A nanobody against an FCD domain protein, one mutation at a time

The target was an FCD domain-containing protein from Gammaproteobacteria, possibly just one domain of it: GEVAFAAVRVDELLLARANMEAMLVSLAIARGGDEWEADVLAKAHLLSKLEACDASEKMLDEWDLRHQAFHTAIVAGCGSYYLLQMRERLFDLAARYRFIWLRRT

The starting binder was a 125-residue nanobody: QVQLVESGGGSVQAGGSLRLSCAASGRTSGIIAVAWFRQAPGKERENVAVIVLEPGLTYYAESVKGRFTISRDNAKNTVYLQMNSLKPEDTAVYYCAASLDDNSKVRRPESYDYWGQGTQVTVSS

Predicted complex (target, then binder):
Amino acid sequence: GEVAFAAVRVDELLLARANMEAMLVSLAIARGGDEWEADVLAKAHLLSKLEACDASEKMLDEWDLRHQAFHTAIVAGCGSYYLLQMRERLFDLAARYRFIWLRRT
Amino acid sequence: QVQLVESGGGSVQAGGSLRLSCAASGRTSGIIAVAWFRQAPGKERENVAVIVLEPGLTYYAESVKGRFTISRDNAKNTVYLQMNSLKPEDTAVYYCAASLDDNSKVRRPESYDYWGQGTQVTVSS
């Protein structure tokens, strides 16, 4: 049924998402230059400034933003607009099917 | 491929304590956050607590602040939820979940890629 279908979809999308991310990181390392590297380091630095603590909701939201900015900066070096669009679609689809799965389990 | 196994659930009287464990195995190096969620019958899963493993940020839902503590043991790839001053309203199936590096919004259940099978917690009045 719908739950079993959604579970299979999420597993397949998770596999595709993992492989896409690995490919994008590899491409970024191979194709990125000094400006890409500097941007990645800046984002890593900002993320590292958040320290261990009992977080407020606002602090956890800030962590989410800096963490996402760091990942976005890494894959931005891959040199392909279309691959980045496909990555975004896989994340969105995986979340949508996970949502369906969660409501039925 | 990550497997999560919860343990420590059971029945206790109101005011009692339980400690839940979430043991992770497999390719755990990509995990950036571990969270506990709970689901009572007829309700949606709700976040209880989050630990962002690096740098060790912890977050708690308002309903459990001051009563529950999330912690980790890096040597054993295990995250704990210490639940004190338990109330009948805490009765639920408790799930641990793990999120990989490429996800954000760590309070939302759809951001979690791997889930345990759940452990029942029942709190009697």

The site was mostly helical. The nanobody's CDR2 met a target loop running from Leu50 to Ser56, along with nearby Leu60 and Trp63. CDR3 stretched from the target's acidic Glu57, Asp61 and Asp64 across to Arg17 and Arg98, while framework residues covered the target's Trp101 and Leu102. Numbering is sequential along each chain and follows no antibody scheme.

Every structure and binding effect here was computed, and none was observed in an experiment. Each round made one mutation in the template, the best design up to that point.

With arginine in place of Thr58, in CDR2, predicted binding improved. Threonine had hydrogen-bonded to the target's Asp54 and to the backbone of Cys53. Arginine kept the backbone-to-backbone bonds with target Cys53 and Ala55 and formed a salt bridge with Asp54. A positive charge probably suited this acidic loop, and Arg58 entered the template.

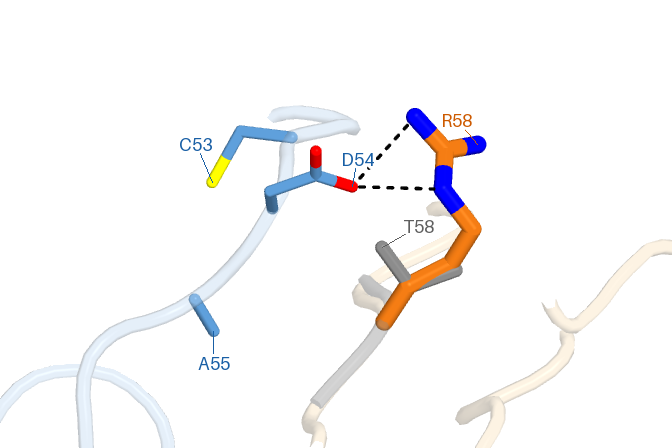
Arginine in place of Thr58 near target Cys53, Asp54 and Ala55, with the old side chain gray, the new one orange and target residues blue. Throughout, dashed lines are the polar contacts of just the one model drawn; the text goes by what most predictions agree on, which may be fewer bonds.

The variant with asparagine in place of Asp101, in CDR3, looked like a better binder than the template in the predictions. Aspartate had made backbone hydrogen bonds with target His67 and His71. Asparagine instead rested against target Arg17 and Phe91, while binder Asp102 and Ser104 gained backbone bonds with target His67 and Gln68. The neutral amide seemed to let the loop settle differently, and it was carried forward.

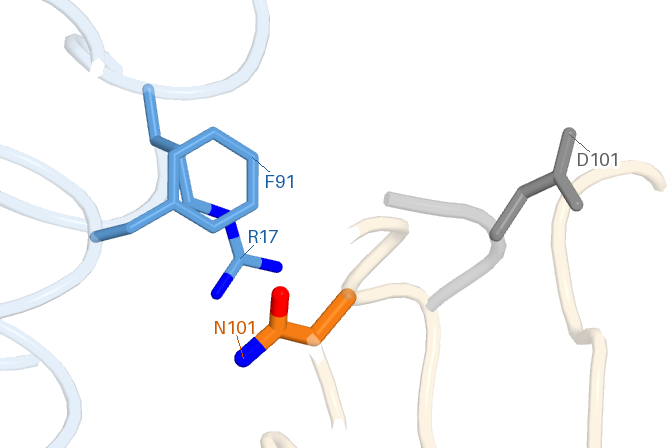
Asparagine in place of Asp101 near target Arg17 and Phe91, with the old binder laid onto the new pose.

Next came aspartate in place of Glu110, in CDR3, and computed affinity roughly matched the template's. Both acids lay against the target's Ala95 and Phe99, so shortening the side chain apparently cost little. The template kept glutamate.

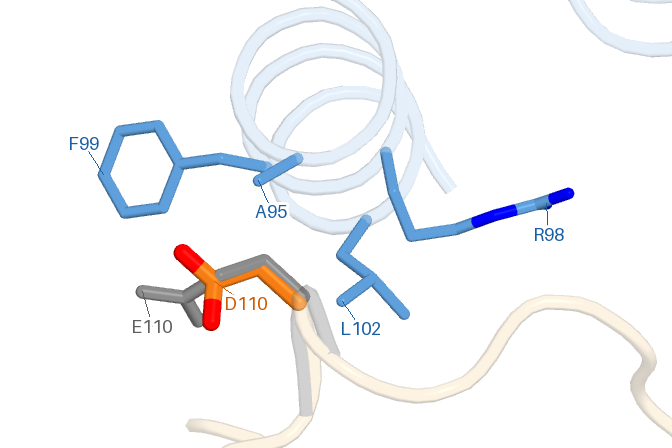
Aspartate in place of Glu110 near target Ala95, Arg98, Phe99 and Leu102.

The variant with tryptophan in place of Leu100, in CDR3, was predicted to lose affinity. Leucine had only grazed target Arg17, and tryptophan found no lasting contact. Next door, binder Asn101 lost target Arg17 and Phe91, and binder Asp102 lost its backbone bond with target His67. The large double ring may have disturbed the loop, and leucine stayed.

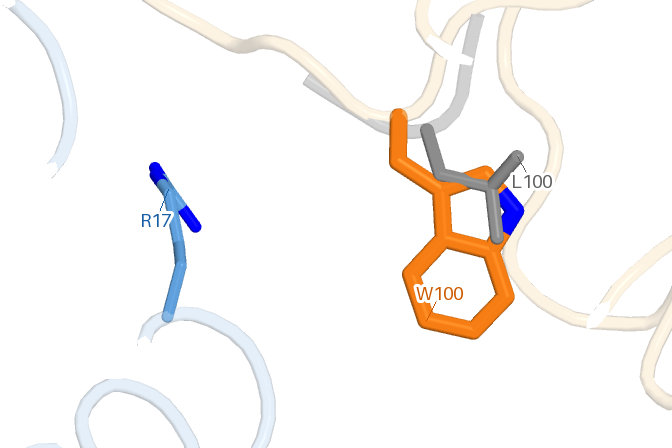
Tryptophan in place of Leu100 near target Arg17.

Arginine in place of Pro55, in CDR2, was a probable impairment, going by the prediction. Proline had nestled against target Leu50 and Glu51. Arginine touched target Ser48 and made a salt bridge with Glu51, but left Leu50. The new charge pair perhaps could not repay the loss of proline's rigidity and nonpolar contact, and it was dropped.

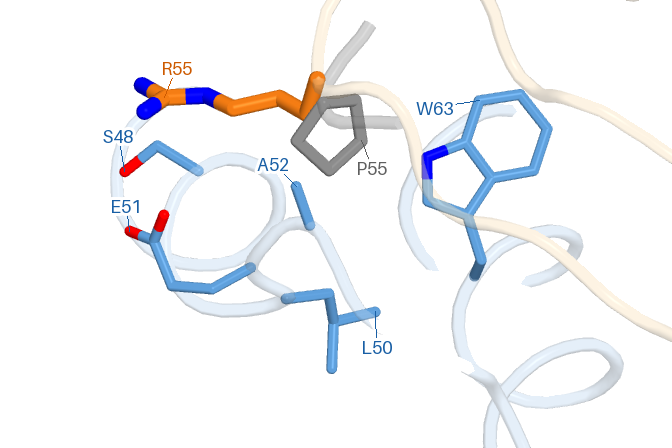
Arginine in place of Pro55 near target Ser48, Leu50, Glu51 and Ala52.

For the variant with glycine in place of Lys105, in CDR3, modelled affinity declined. Both residues only brushed target Asp64 and Gln68, but binder Asp102 shifted, leaving target His67 and His71 for Trp63, Gln68 and the like-charged Asp64. Glycine may have loosened the loop or removed a useful positive charge near an acidic surface. Lysine was retained.

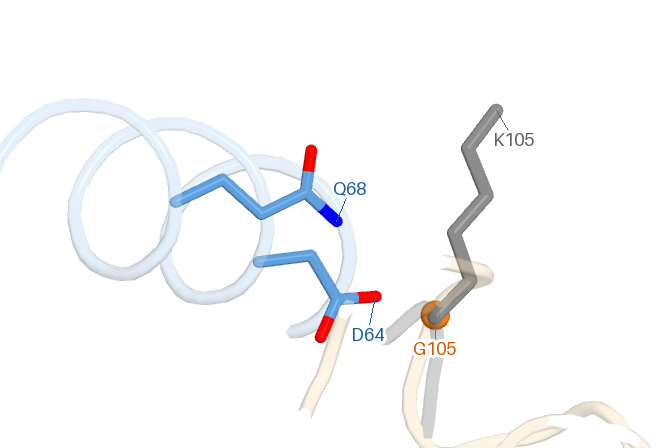
Glycine in place of Lys105 near target Asp64 and Gln68.

With glycine in place of Arg58, predicted binding worsened. The salt bridge with target Asp54 disappeared along with the backbone bonds to Cys53 and Ala55, leaving a faint touch on Ala55. Neighboring contacts shuffled too, with binder Leu57 losing target Trp63. Since threonine and arginine had both supported the backbone pairing, glycine was probably too flexible to hold it. Arginine remained.

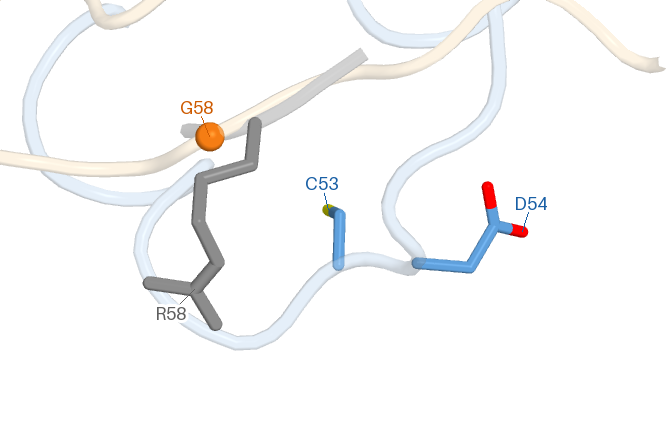
Glycine in place of Arg58 near target Cys53 and Asp54.

The variant with phenylalanine in place of Glu110 looked like a worse binder in the models. The ring still met target Phe99 but gave up Ala95, and binder Ser104 lost its backbone bond with target Gln68. Either acid had reached both Ala95 and Phe99, so the bulky ring seemed a poorer fit despite its nonpolar surroundings. The template was unchanged.

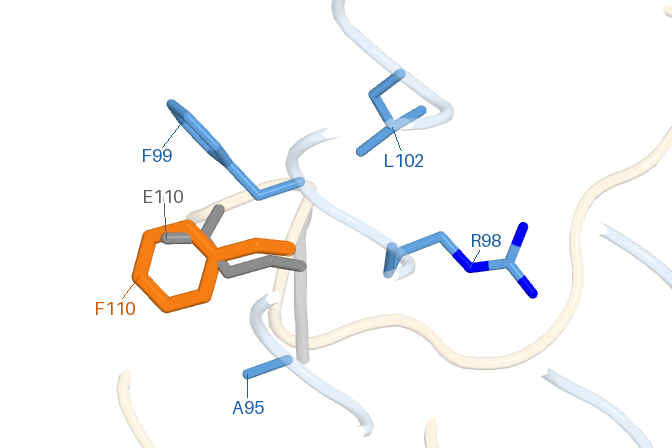
Phenylalanine in place of Glu110 near target Ala95, Arg98, Phe99 and Leu102.

Another round put leucine in place of Glu54, in CDR2, and expected affinity stayed level with the template's. Neither side chain did more than skim target Trp63, which may be why exchanging a charge for a hydrocarbon mattered so little. The mutation was not kept.

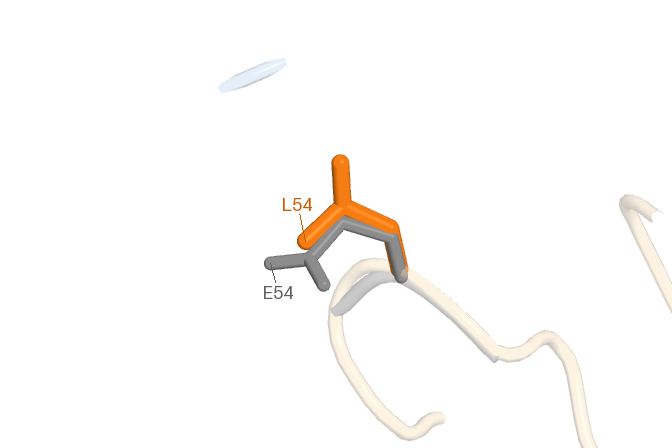
Leucine in place of Glu54, with no target residue close enough to be drawn.

The variant with threonine in place of Asn101 was predicted to give up affinity. Threonine made only glancing contact with target Arg17, His67 and Phe91. Binder Asp102 gained a salt bridge with target Arg87, but the backbone bonds to target His67 and Gln68 that had arrived with asparagine were lost. Neutrality alone was apparently not enough, and asparagine's shape likely mattered too. It stayed.

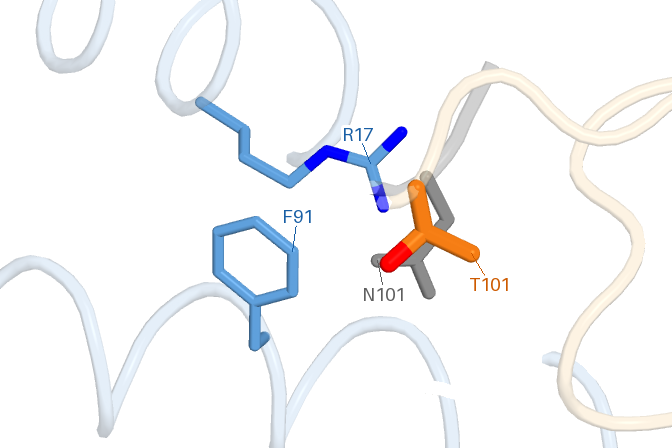
Threonine in place of Asn101 near target Arg17 and Phe91.

Lysine in place of Leu57, in CDR2, came out as a probable and severe impairment. Leucine had sat against target Ala55 and Trp63. With lysine, the complex could not be modelled reliably, so there were no new contacts to inspect. Burying a charge in that nonpolar spot was a plausible cause, and the template kept leucine.

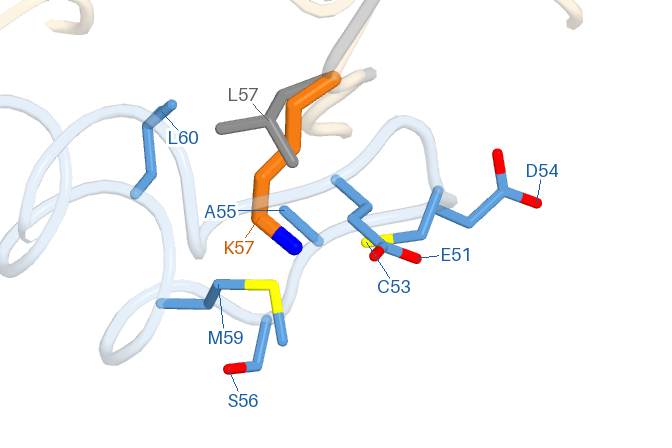
Lysine in place of Leu57, laid onto the earlier design's pose, near target Ala55, Met59 and Leu60.

For the variant with tyrosine in place of Ser111, in CDR3, computed affinity improved. Serine had made no consistent contact, whereas tyrosine reached target Ala95. Binder Val50 also picked up target Leu60, and binder Ser104 gained hydrogen bonds with target Asp64 and His67, although binder Asn101 left target Phe91. The ring probably filled unused space and may have steadied the loop. Tyr111 joined the template.

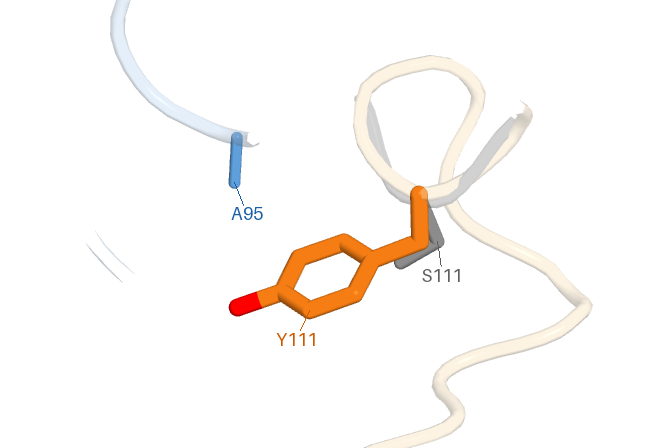
Tyrosine in place of Ser111 near target Ala95.

With tyrosine in place of Leu100, predicted binding held. Like leucine, tyrosine only grazed target Arg17, while binder Asn101 regained target Phe91. The position seemed to have room for a single ring, though not for tryptophan's larger one, and to gain nothing from it. Leucine was kept.

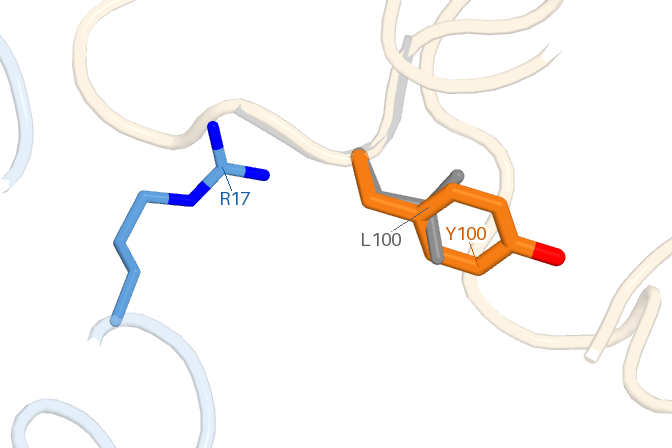
Tyrosine in place of Leu100 near target Arg17.

The variant with glycine in place of Asp102, in CDR3, looked like a far worse binder in the predictions. Aspartate had lain against target His71 and, despite the matching charge, Glu21, with a backbone bond to His67. Glycine lost these contacts and only brushed target Gln68 and Phe91, while binder Ser104 lost its bond with target Asp64. The side chain's fit and support for the loop apparently outweighed any repulsion, and aspartate remained.

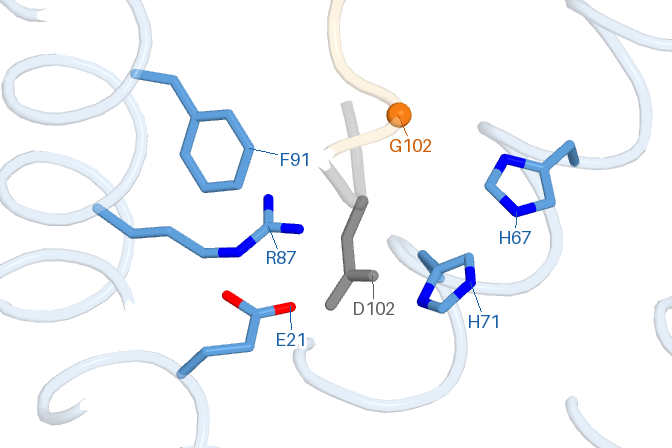
Glycine in place of Asp102 near target Glu21, His67, His71, Arg87 and Phe91.

Then came glutamate in place of Ser104, in CDR3, and modelled affinity decreased relative to the template. Glutamate preserved serine's bonds with target His67 and Gln68 and touched Trp63, but replaced the hydrogen bond to Asp64 with a close approach of like charges. Binder Val106 also lost target Trp63. Repulsion and crowding were the likely costs, so serine stayed.

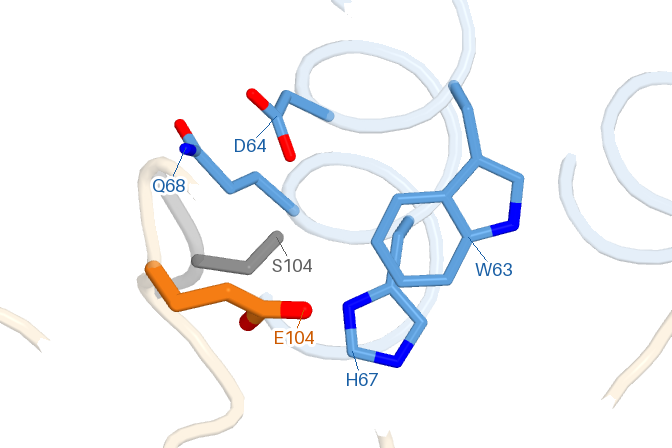
Glutamate in place of Ser104 near target Trp63, Asp64, His67 and Gln68.

The variant with tyrosine in place of Asp113, in CDR3, was predicted to lose a great deal of affinity. Aspartate had made a salt bridge with target Arg17 and a backbone bond with Arg98. Tyrosine lost both, though it hydrogen-bonded to target Asp11 and lay against Leu14 and Arg98. Binder Asp102 took up with those two arginines, while binder Arg45 lost target Leu102 and Thr105. The acid seemed to anchor this side of the interface, and it was retained.

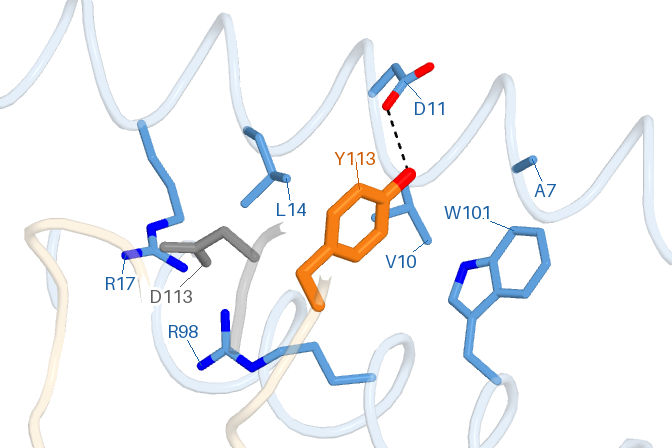
Tyrosine in place of Asp113 near target Asp11, Leu14, Arg17 and Arg98.

The best design overall carried Arg58, Asn101 and Tyr111. It was predicted to bind far better than the starting nanobody, and its interface was modelled with confidence.

Its sequence was: QVQLVESGGGSVQAGGSLRLSCAASGRTSGIIAVAWFRQAPGKERENVAVIVLEPGLRYYAESVKGRFTISRDNAKNTVYLQMNSLKPEDTAVYYCAASLNDNSKVRRPEYYDYWGQGTQVTVSS

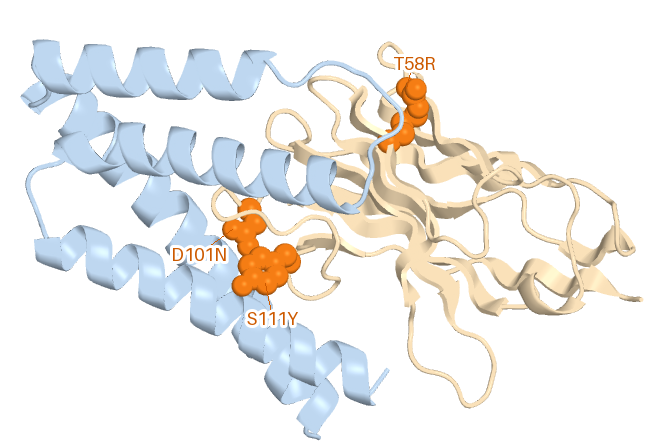
The whole final complex, with the target pale blue, the binder pale orange and the side chains that differ from the start as orange spheres.

In CDR2, the predictions favored a compact proline at binder position 55, a nonpolar leucine at 57 against target Ala55 and Trp63, and an arginine at 58 that paired with target Asp54 while its backbone bonded to the target's loop. In CDR3 they favored asparagine at 101, aspartate at 102, a small hydroxyl at 104 beside target Asp64, either acid at 110, tyrosine at 111 over target Ala95, and aspartate at 113 facing target Arg17. Binder Arg45, Tyr59, Val106, Arg107 and Trp115 also formed part of the modelled interface, but were never varied.

The changes to avoid, by the same predictions, were a long positive side chain at binder position 55 or 57, glycine at 58, 102 or 105, threonine at 101, glutamate at 104, tryptophan at 100, and an aromatic ring at 110 or 113. A new salt bridge was not enough when the existing fit was lost, and the largest predicted losses came from replacing the binder's Leu57, Asp102 and Asp113.